# Nanobody mutations at a tryptophan-bearing surface of 6-carboxy-5,6,7,8-tetrahydropterin synthase

A helical tryptophan, with charged side chains nearby, marked the binding site on 6-carboxy-5,6,7,8-tetrahydropterin synthase from Elusimicrobiota. The binder was a 119-residue nanobody, numbered sequentially like the target. All structures and binding outcomes here came from computer prediction, not from measurement.

Target sequence: MKKVYLTQCGQFAARHGHGGTLAEASHEHNFHYEITFHGPLNEEGYLIDFRVLQDFFTHKINTRLHHADLNSLFSNPTTETLAIWLFERVQAKFPFVYSVKVAEESDRWIEYRGEE

Starting nanobody: EVQLQESGGGLVQAGGSLRLSCAASGRTSRIATMGWFRQAPGKEREFVAEILLSGLITYYADSVKGRFTISRDNAKNTVYLQMNSLKPEDTAVYYCAAELMNRDSQDYWGQGTQVTVSS

Computed backbone of the complex, before any changes:
């Protein structure tokens, strides 16, 4: 049985504070993410129906995150906890989630693979 | 369709506690998440708490962390919000919400229950 990797990329701007820093809470930061799925093809040759996936990221991920205060969505939003939050939220709705990568404004990123 | 019924709202003094309940009925087998949002007069609806049912993973807005606890009784398809150490700024209409697995973006909402915290 052949298996594939599918990566959905996205970006958004959001505010966040961790540890109560007012300066960080007042500024938007640009985030990039990559969410990777891994598994077998179905009978129609898809890992996941791309229309369902696109709809989810548009309405449940990007719309909720873009221009948001991340502290209003979960406590202590760091790049690390954001990656975990994304992973768990996507896993609640879709099978085959392999990893989430998140980068905040830079060439440094965090990868979470669901804690083996 | 999924229908959501909230209960447990009311008037309470600051520092007090309330427990909200949300019972889900209808086609509940595909529910992926349940949670609570609130809307104060003249403000936008804001996230409060949610539970991801596959792993019983919970998330809270920073403003309620440590004071509110969300929990679920799977046998009754009911989610609870235990609200402790209530403050006047917690005054709002509280709405239960649900999302389904592998579905489009449609959310299911209850009718709301009023929580009023007097100073």
């Amino acid at each position: 049985m052949k298996k594939v990797y599918l990566t959905q990329c996205g970006q958004f701007a959001a505010r966040h504070g961790h540890g109560g820093t007012l300066a960080e809470a007042s500024h938007e930061h640009n985030f990039h993410y990559e969410i990777t799925f891994h598994g077998p093809l179905n009978e129609e040759g898809y890992l996941i129906d791309f229309r369902v996936l696109q709809d989810f990221f548009t309405h449940k991920i990007n719309t909720r995150l873009h221009h948001a205060d991340l502290n209003s969505l979960f406590s202590n939003p760091t790049t690390e906890t954001l990656a975990i939050w994304l992973f768990e939220r996507v896993q609640a709705k879709f099978p085959f989630v392999y990893s989430v990568k998140v980068a905040e404004e830079s060439d440094r990123w965090i990868e979470y693979r669901g804690e083996e | 369709e999924v229908q959501l019924q909230e209960s447990g709202g009311g008037l309470v003094q600051a520092g007090g506690s309330l427990r909200l309940s949300c019972a889900a009925s209808g086609r509940t087998s595909r529910i992926a998440t349940m949670g609570w949002f609130r809307q104060a007069p003249g403000k936008e609806r804001e996230f409060v708490a949610e539970i991801l049912l596959s792993g019983l993973i919970t998330y809270y807005a920073d403003s309620v962390k440590g004071r509110f606890t969300i929990s679920r009784d799977n046998a009754k398809n009911t989610v609870y919000l235990q609200m402790n150490s209530l403050k006047p700024e917690d005054t709002a209409v509280y709405y239960c919400a649900a999302e389904l697995m592998n579905r489009d973006s449609q959310d299911y909402w209850g009718q709301g229950t009023q929580v009023t915290v007097s100073s």

Initially, the nanobody's CDR2 loop lay against the target's W85, E88 and R89, while CDR3 reached the target's D55, K60 and K93. Framework residues met the target's N71, S72, L73 and S75. Each candidate was made from, and compared with, the best design so far, called the working design.

## 1. Positions 57 and 99

Mutating I to L at position 57 and E to F at position 99 was predicted to weaken binding greatly. In CDR2, I57 had packed against the target's E88, and in CDR3, E99 had formed salt bridges with the target's K60 and K93. Phenylalanine cannot supply that charge, a plausible cause, although the model found no reliable placement in which to check it.

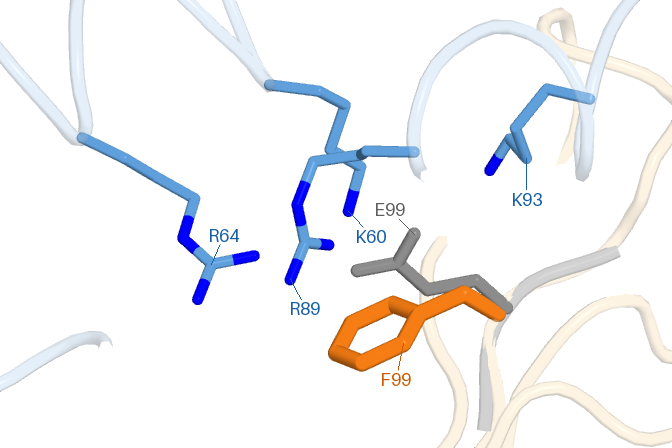
E to F at position 99, overlaid on the earlier pose near target K60, R64, R89 and K93, with the old side chain gray, the new one orange and target residues blue. These views use one predicted model apiece and draw its polar contacts as dashes; some don't hold up in repeat predictions, and the text doesn't count them.

## 2. Positions 102 and 105

Two CDR3 mutations, N to D at position 102 and S to T at position 105, left predicted binding essentially unchanged. D102 kept the main-chain hydrogen bond to the target's K93, which needs no particular side chain. T105 retained a backbone bond to the target's K60 and packed on D55 and F56, but lacked serine's bond to D55 and contact with H59. Neither mutation was kept.

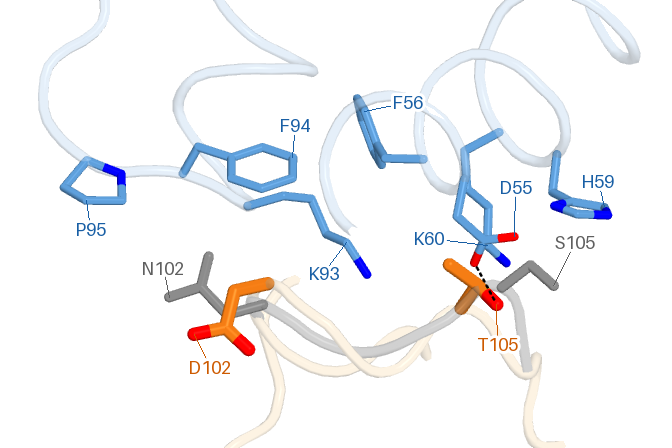
Mutations S to T at position 105 and N to D at position 102, near target D55, F56, K60 and K93.

## 3. Positions 54, 59 and 99

With S to G at position 54, Y to W at position 59 and E to L at position 99, the candidate was far less likely to bind, by the model. In CDR2, S54 had only grazed the target's A92, whereas Y59 had packed on the target's F74 and W85 and hydrogen-bonded to E88. No dependable complex emerged. The bulkier ring may have fitted poorly, and leucine also removed the charge at 99.

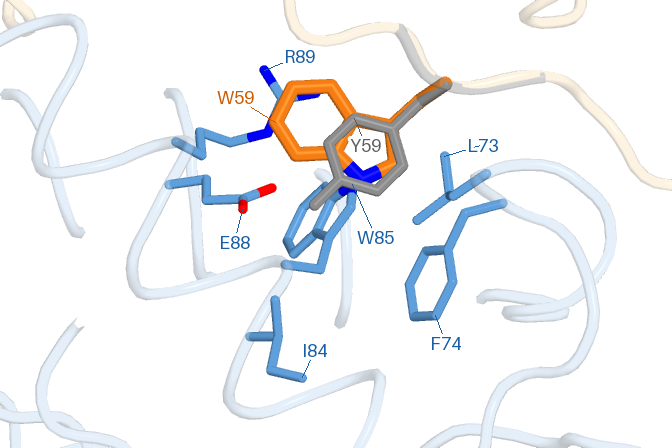
Y to W at position 59, overlaid on the earlier pose near target F74, W85 and E88.

## 4. Positions 100 and 104

Predicted binding was much weaker after L to R at position 100 and D to N at position 104. The backbone of L100 had bonded to the target's K93, and D104 had lightly touched the target's D55. These modest CDR3 contacts did not explain why the pose became uncertain.

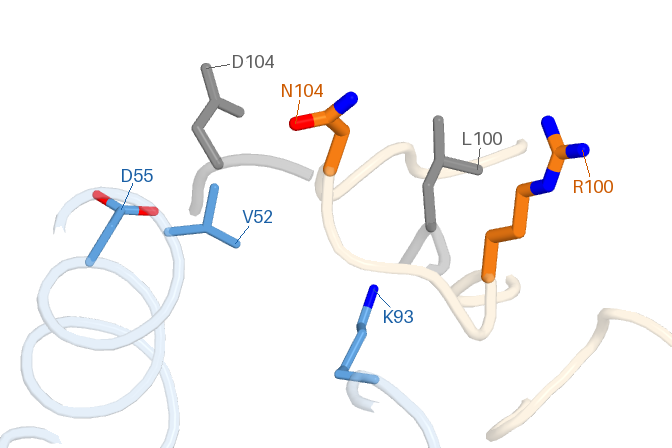
Mutations L to R at position 100 and D to N at position 104, near target V52, D55 and K93.

## 5. Positions 57 and 59

The candidate carrying I to F at position 57 and Y to N at position 59 was far inferior by the score. Both original residues had contacted the target's E88. Asparagine is too small and polar to cover the target's F74 and W85 as tyrosine had, which may have contributed to the lack of a credible pose.

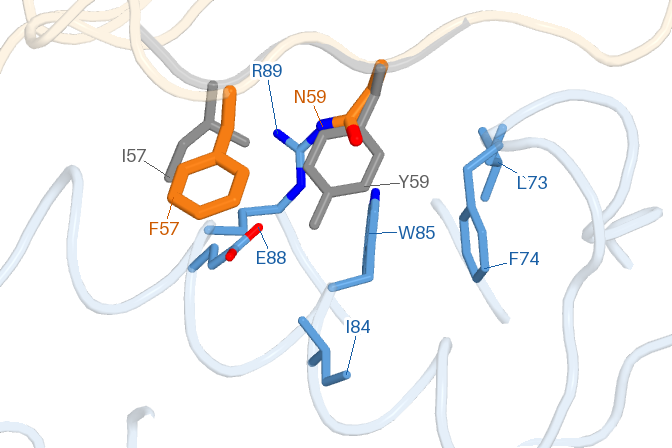
Mutations Y to N at position 59 and I to F at position 57, overlaid on the earlier pose near target F74, W85 and E88.

## 6. Positions 57 and 104

Pairing I to F at position 57 with D to N at position 104 made binding much less likely, by the model, and left the placement unresolved. Here Y59 was intact, so a large ring may have been a poor substitute for I57 against the target's E88. However, N104 had also appeared in candidate 4 and could not be excluded as the cause.

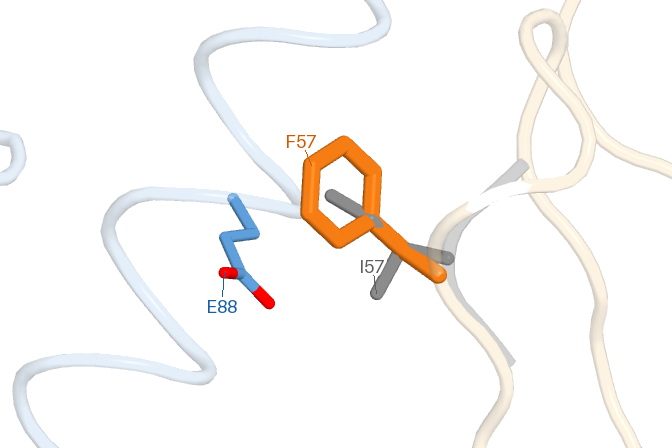
I to F at position 57, overlaid on the earlier pose near target E88.

## 7. Positions 33 and 100

Changing T to F at position 33 and L to I at position 100 was predicted to weaken binding sharply. T33, in CDR1, had just reached the target's A92, where phenylalanine might have been crowded. Isoleucine branches next to the main chain and could have disturbed the backbone bond to the target's K93. Without a trustworthy pose, both explanations remained conjecture.

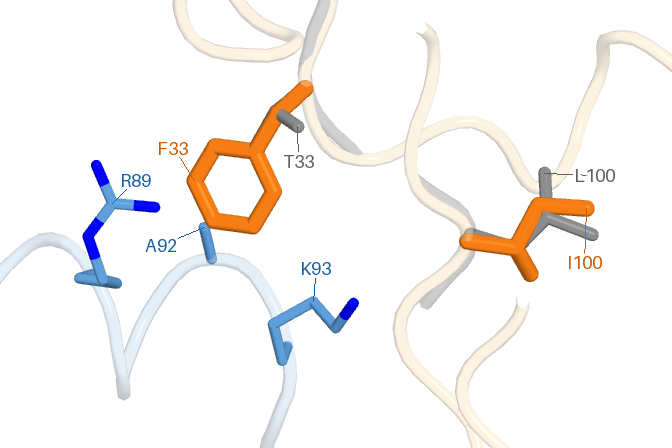
Mutations T to F at position 33 and L to I at position 100, overlaid on the earlier pose near target R89, A92 and K93.

## 8. Positions 52, 99 and 105

L to R at position 52, E to Q at position 99 and S to D at position 105 together gave far weaker predicted binding. The model could not settle on a complex. In CDR2, arginine replaced a leucine that had packed on the target's E88, close to the like-charged R89. Glutamine kept the size of E99 but not its charge, and D105 put an acid where serine had met the target's acidic D55. Any of these could have been costly.

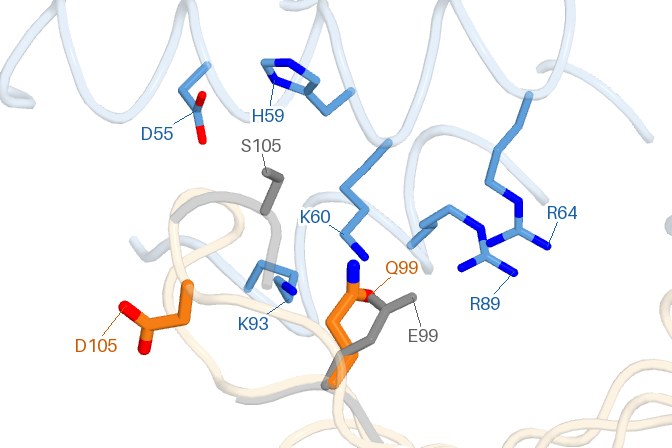
Mutations E to Q at position 99 and S to D at position 105, overlaid on the earlier pose near target D55, K60 and K93.

## 9. Positions 59 and 100

By the score, Y to H at position 59 with L to G at position 100 was greatly inferior. Histidine offers a smaller, more polar ring to the target's F74 and W85, and glycine may have loosened the CDR3 backbone that bonded to the target's K93. No convincing pose was available to test either idea.

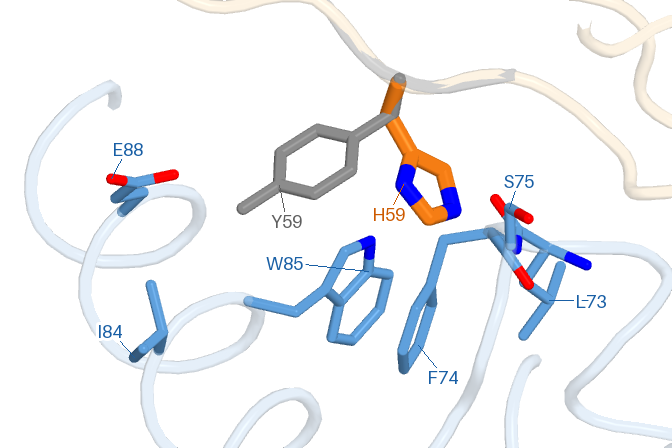
Y to H at position 59, overlaid on the earlier pose near target F74, W85 and E88.

## 10. Positions 59 and 105

When Y to H at position 59 accompanied S to N at position 105, predicted binding was again much weaker. Asparagine could in principle have kept serine's backbone bonds to the target's D55 and K60, yet the complex was poorly defined. Suspicion fell on the histidine shared with candidate 9, though it was never tested alone.

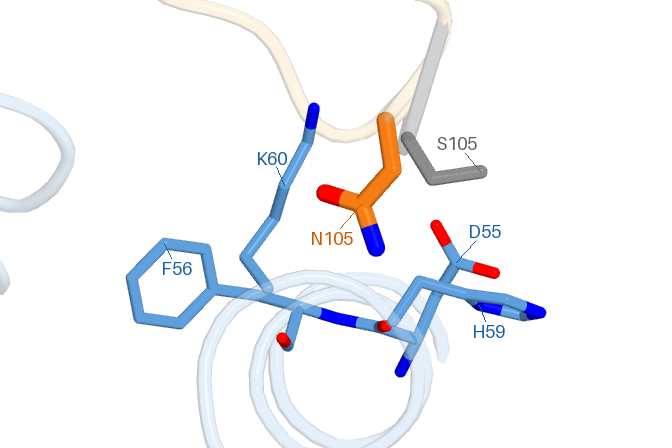
S to N at position 105, overlaid on the earlier pose near target D55, H59 and K60.

## 11. Positions 50, 100 and 105

The model rated binding far less likely with E to V at position 50, L to K at position 100 and S to T at position 105. It offered no firm pose. Valine could not preserve the salt bridge from E50, in CDR2, to the target's R89, and lysine added positive charge near the target's K93. Since T105 had been tolerated in candidate 2, these two mutations were the likelier causes.

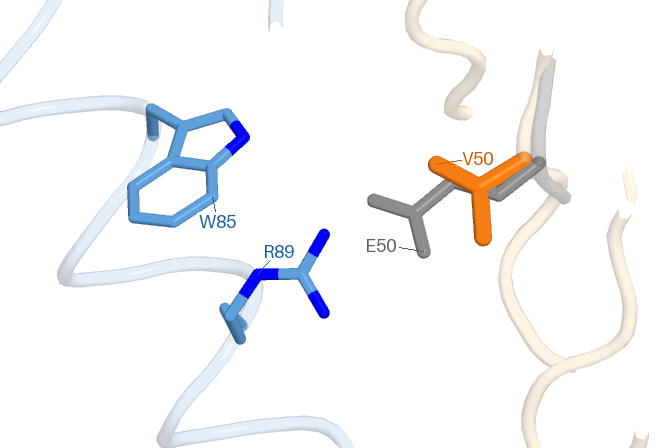
E to V at position 50, overlaid on the earlier pose near target W85 and R89.

## 12. Positions 57 and 105

Substituting I to M at position 57 and S to G at position 105 was predicted to weaken binding severely. Both mutations added flexibility, one against the target's E88 and the other in the backbone facing D55 and K60. That may have mattered, but the placement was too uncertain to tell.

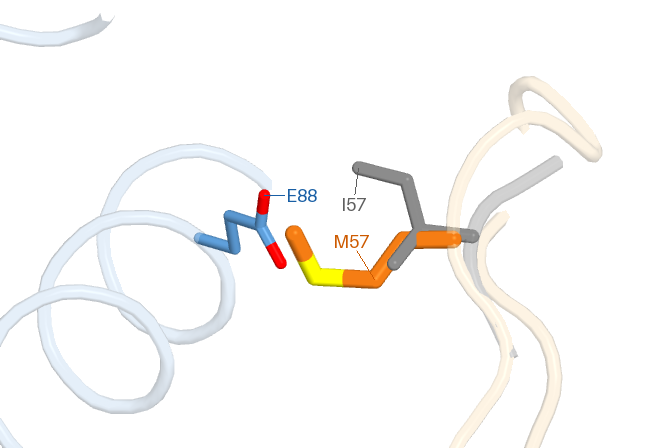
I to M at position 57, overlaid on the earlier pose near target E88.

## 13. Positions 101 and 102

A candidate with M to L at position 101 and N to G at position 102 was much inferior by the score. In CDR3, M101 had brushed the target's A92 and K93, and N102 had bonded to K93 through its main chain. Glycine can form that bond too, so the old contacts did not account for the absence of a reliable pose.

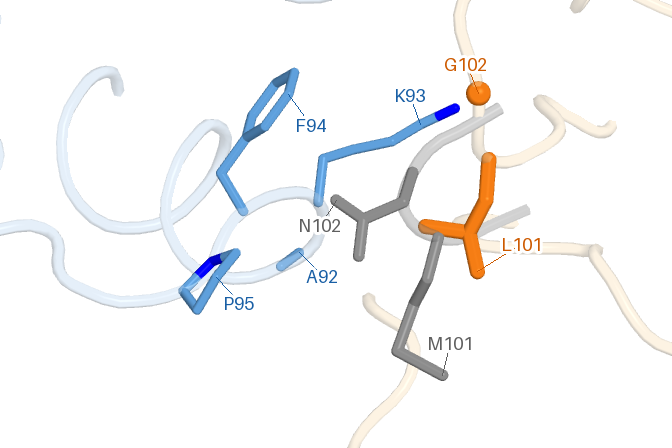
Mutations N to G at position 102 and M to L at position 101, near target A92, K93, F94 and P95.

## 14. Positions 59, 101 and 104

Predicted binding became far weaker with Y to I at position 59, M to L at position 101 and D to Y at position 104. The two CDR3 residues had made only marginal contacts, whereas isoleucine removed the flat ring facing the target's F74 and W85. That loss was a reasonable suspect for the ill-defined complex, as was L101, shared with candidate 13. The starting nanobody remained the working design.

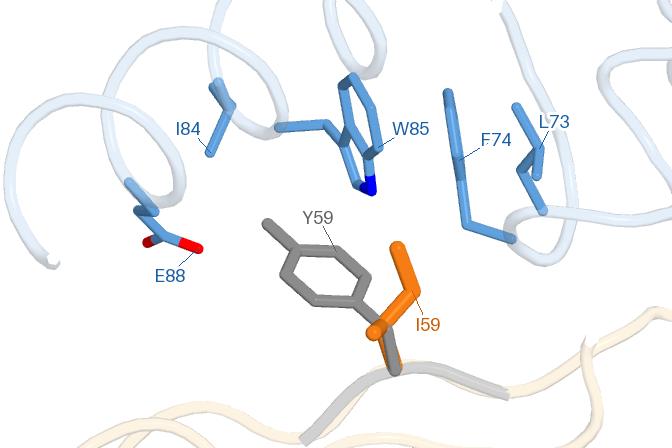
Y to I at position 59, overlaid on the earlier pose near target F74, W85 and E88.

## 15. Positions 33, 104 and 105

Combining T to V at position 33, D to S at position 104 and S to Y at position 105 was predicted to strengthen binding. V33 packed on the target's R89, as E50 and L52 now did too. S104 exchanged a glancing approach to the target's like-charged D55 for a backbone bond to K93. Y105 gave up serine's backbone bonds and packed on the target's D55, H59 and K60.

The added packing probably outweighed the lost hydrogen bonds, including one from framework D62 to the target's N71. No single mutation could be credited, and all three entered the working design.

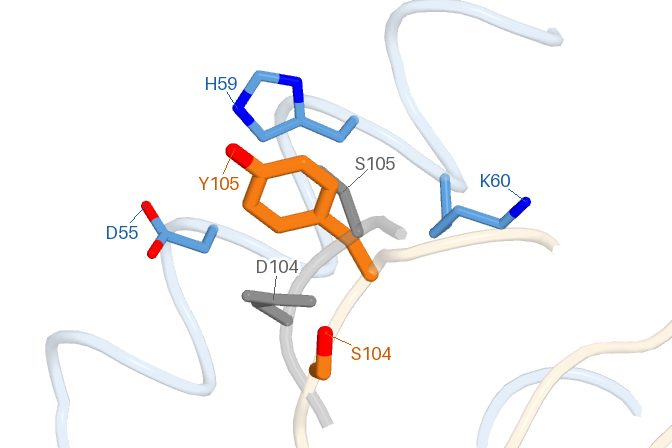
Mutations S to Y at position 105 and D to S at position 104, near target D55, H59 and K60.

## 16. Positions 53, 59 and 102

With L to I at position 53, Y to F at position 59 and N to L at position 102, the candidate was far inferior by the score. Position 53, in CDR2, made no stable contact in either form. F59 lost the hydrogen bond to the target's E88 but packed on R64 and L73 as well as F74 and W85, and L102 gained a main-chain bond to the target's K93.

Elsewhere, V33 left the target's R89, framework F47 moved from the target's L73 to R64, and D62 lost its backbone bond to the target's N71. These mixed changes did not clearly explain so large a decline, and the candidate was dropped.

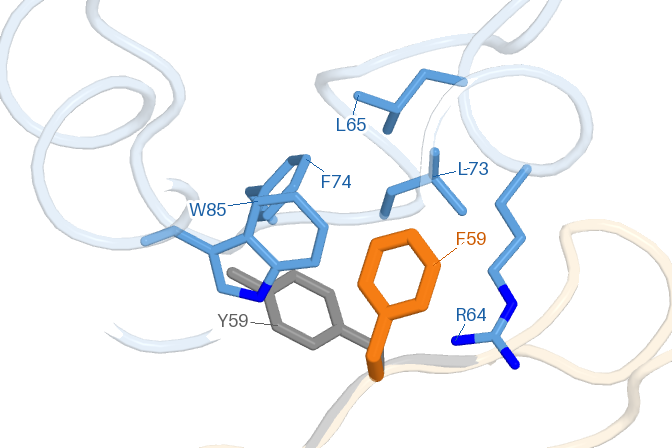
Y to F at position 59, with the old binder overlaid on the new pose near target R64, L73, F74 and W85.

## 17. Positions 29, 56 and 105

S to F at position 29, L to G at position 56 and Y to S at position 105 gave weaker predicted binding. Neither position 29, in CDR1, nor 56, in CDR2, touched the target consistently before or after. The restored serine hydrogen-bonded to the target's D55 and still packed on H59 and K60, but with a much smaller side chain. This suggested that the tyrosine was useful, although indirect effects of the other mutations remained possible. None was adopted.

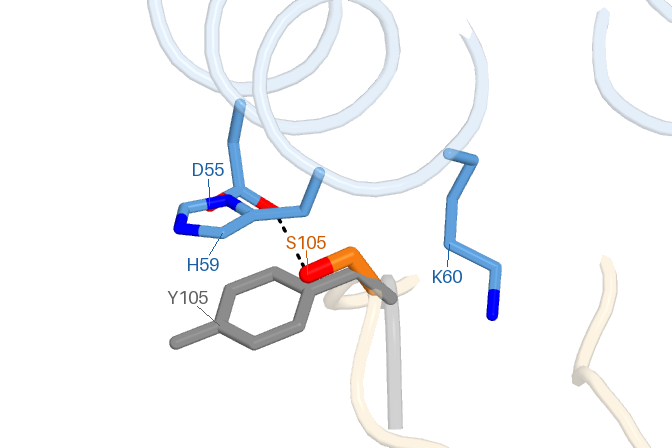
Y to S at position 105, near target D55, H59 and K60.

## 18. Positions 54 and 59

Mutating S to R at position 54 and Y to F at position 59 made the nanobody far more likely to bind, by the model. The pose shifted. R54 made no lasting contact, whereas serine had skimmed the target's A92. F59 again traded the bond to the target's E88 for packing on R64, L73, F74 and W85. Binder F47 moved from the target's L73 to R64, and L52 from E88 to A92. Framework K65 gained a bond to the backbone of the target's S72, while D62 lost its backbone bond to N71.

Without its hydroxyl, the ring plausibly sat better in this largely nonpolar patch. Yet F59 had made the same contacts in candidate 16, so its effect appeared to depend on the accompanying mutations. Both mutations joined the working design.

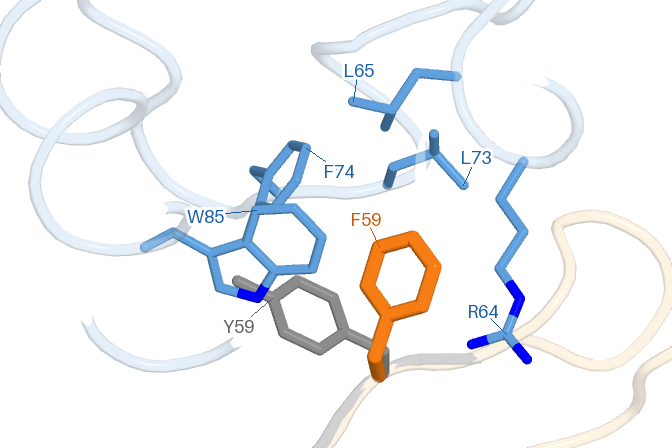
Y to F at position 59, with the old binder overlaid on the new pose beside target R64, L65, L73, F74 and W85.

## 19. Positions 32 and 101

Predicted binding was stronger after A to G at position 32 and M to R at position 101. In CDR1, glycine reduced packing on the target's A92 to a light touch, while V33 gained contact there. R101 kept methionine's packing on the target's K93, F94 and P95, added A92, and hydrogen-bonded to the backbone of Q91. Binder L52 regained the target's E88, and R103 lost contact with the target's P95.

Arginine's long stem and hydrogen-bonding tip probably suited this helix end, although its effect was not separated from glycine's. Both mutations were retained.

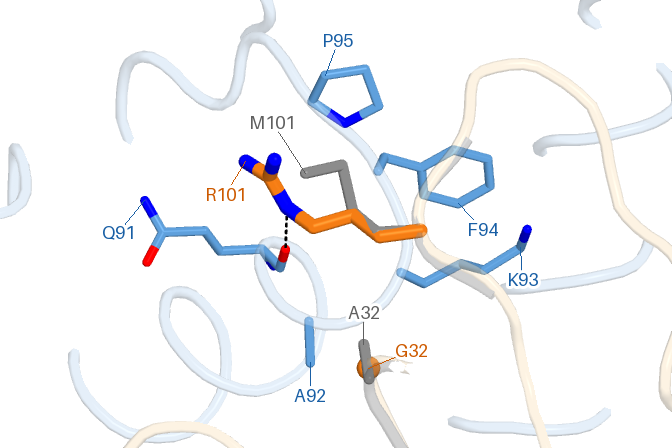
Mutations M to R at position 101 and A to G at position 32, near target Q91, A92, K93, F94 and P95.

## The resulting design

Candidate 19 was the best overall. It was far superior to the starting nanobody by the score, and its interface was predicted with confidence. It carried the new residues G32, V33, R54, F59, R101, S104 and Y105.

Final nanobody: EVQLQESGGGLVQAGGSLRLSCAASGRTSRIGVMGWFRQAPGKEREFVAEILLRGLITFYADSVKGRFTISRDNAKNTVYLQMNSLKPEDTAVYYCAAELRNRSYQDYWGQGTQVTVSS

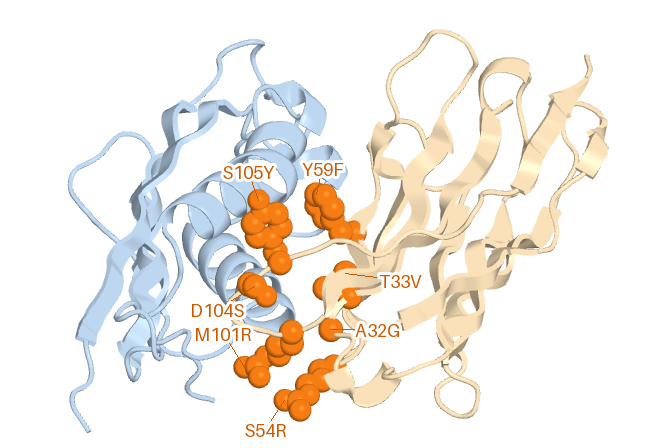
The whole final complex, with the target pale blue, the binder pale orange and side chains that differ from the start as orange spheres.

## What the predictions favored at this site

The predictions favored a phenyl ring at binder position 59, set against the target's R64, L73, F74 and W85, with F47 also covering R64. Aliphatic side chains at binder positions 33, 52 and 57 suited the helix bearing the target's E88, R89 and A92. Acids matched the target's basic residues: in the final model, E50 paired with R64 and R89, E99 with K60 and R89, and D107 with K60.

In CDR3, the favored design bonded to the target's K93 through the backbones of L100, N102 and S104. Long arginines at 101 and 103 reached the target's main chain, the first at Q91 and the second at P40 and L47. A tyrosine at 105 ended up against the target's V52 and D55.

Because mutations were always combined, the cautions applied to patterns rather than single changes. The predictions disfavored every candidate that removed the acid at binder position 50 or 99, replaced L52, I57 or L100, or put anything other than tyrosine or phenylalanine at position 59.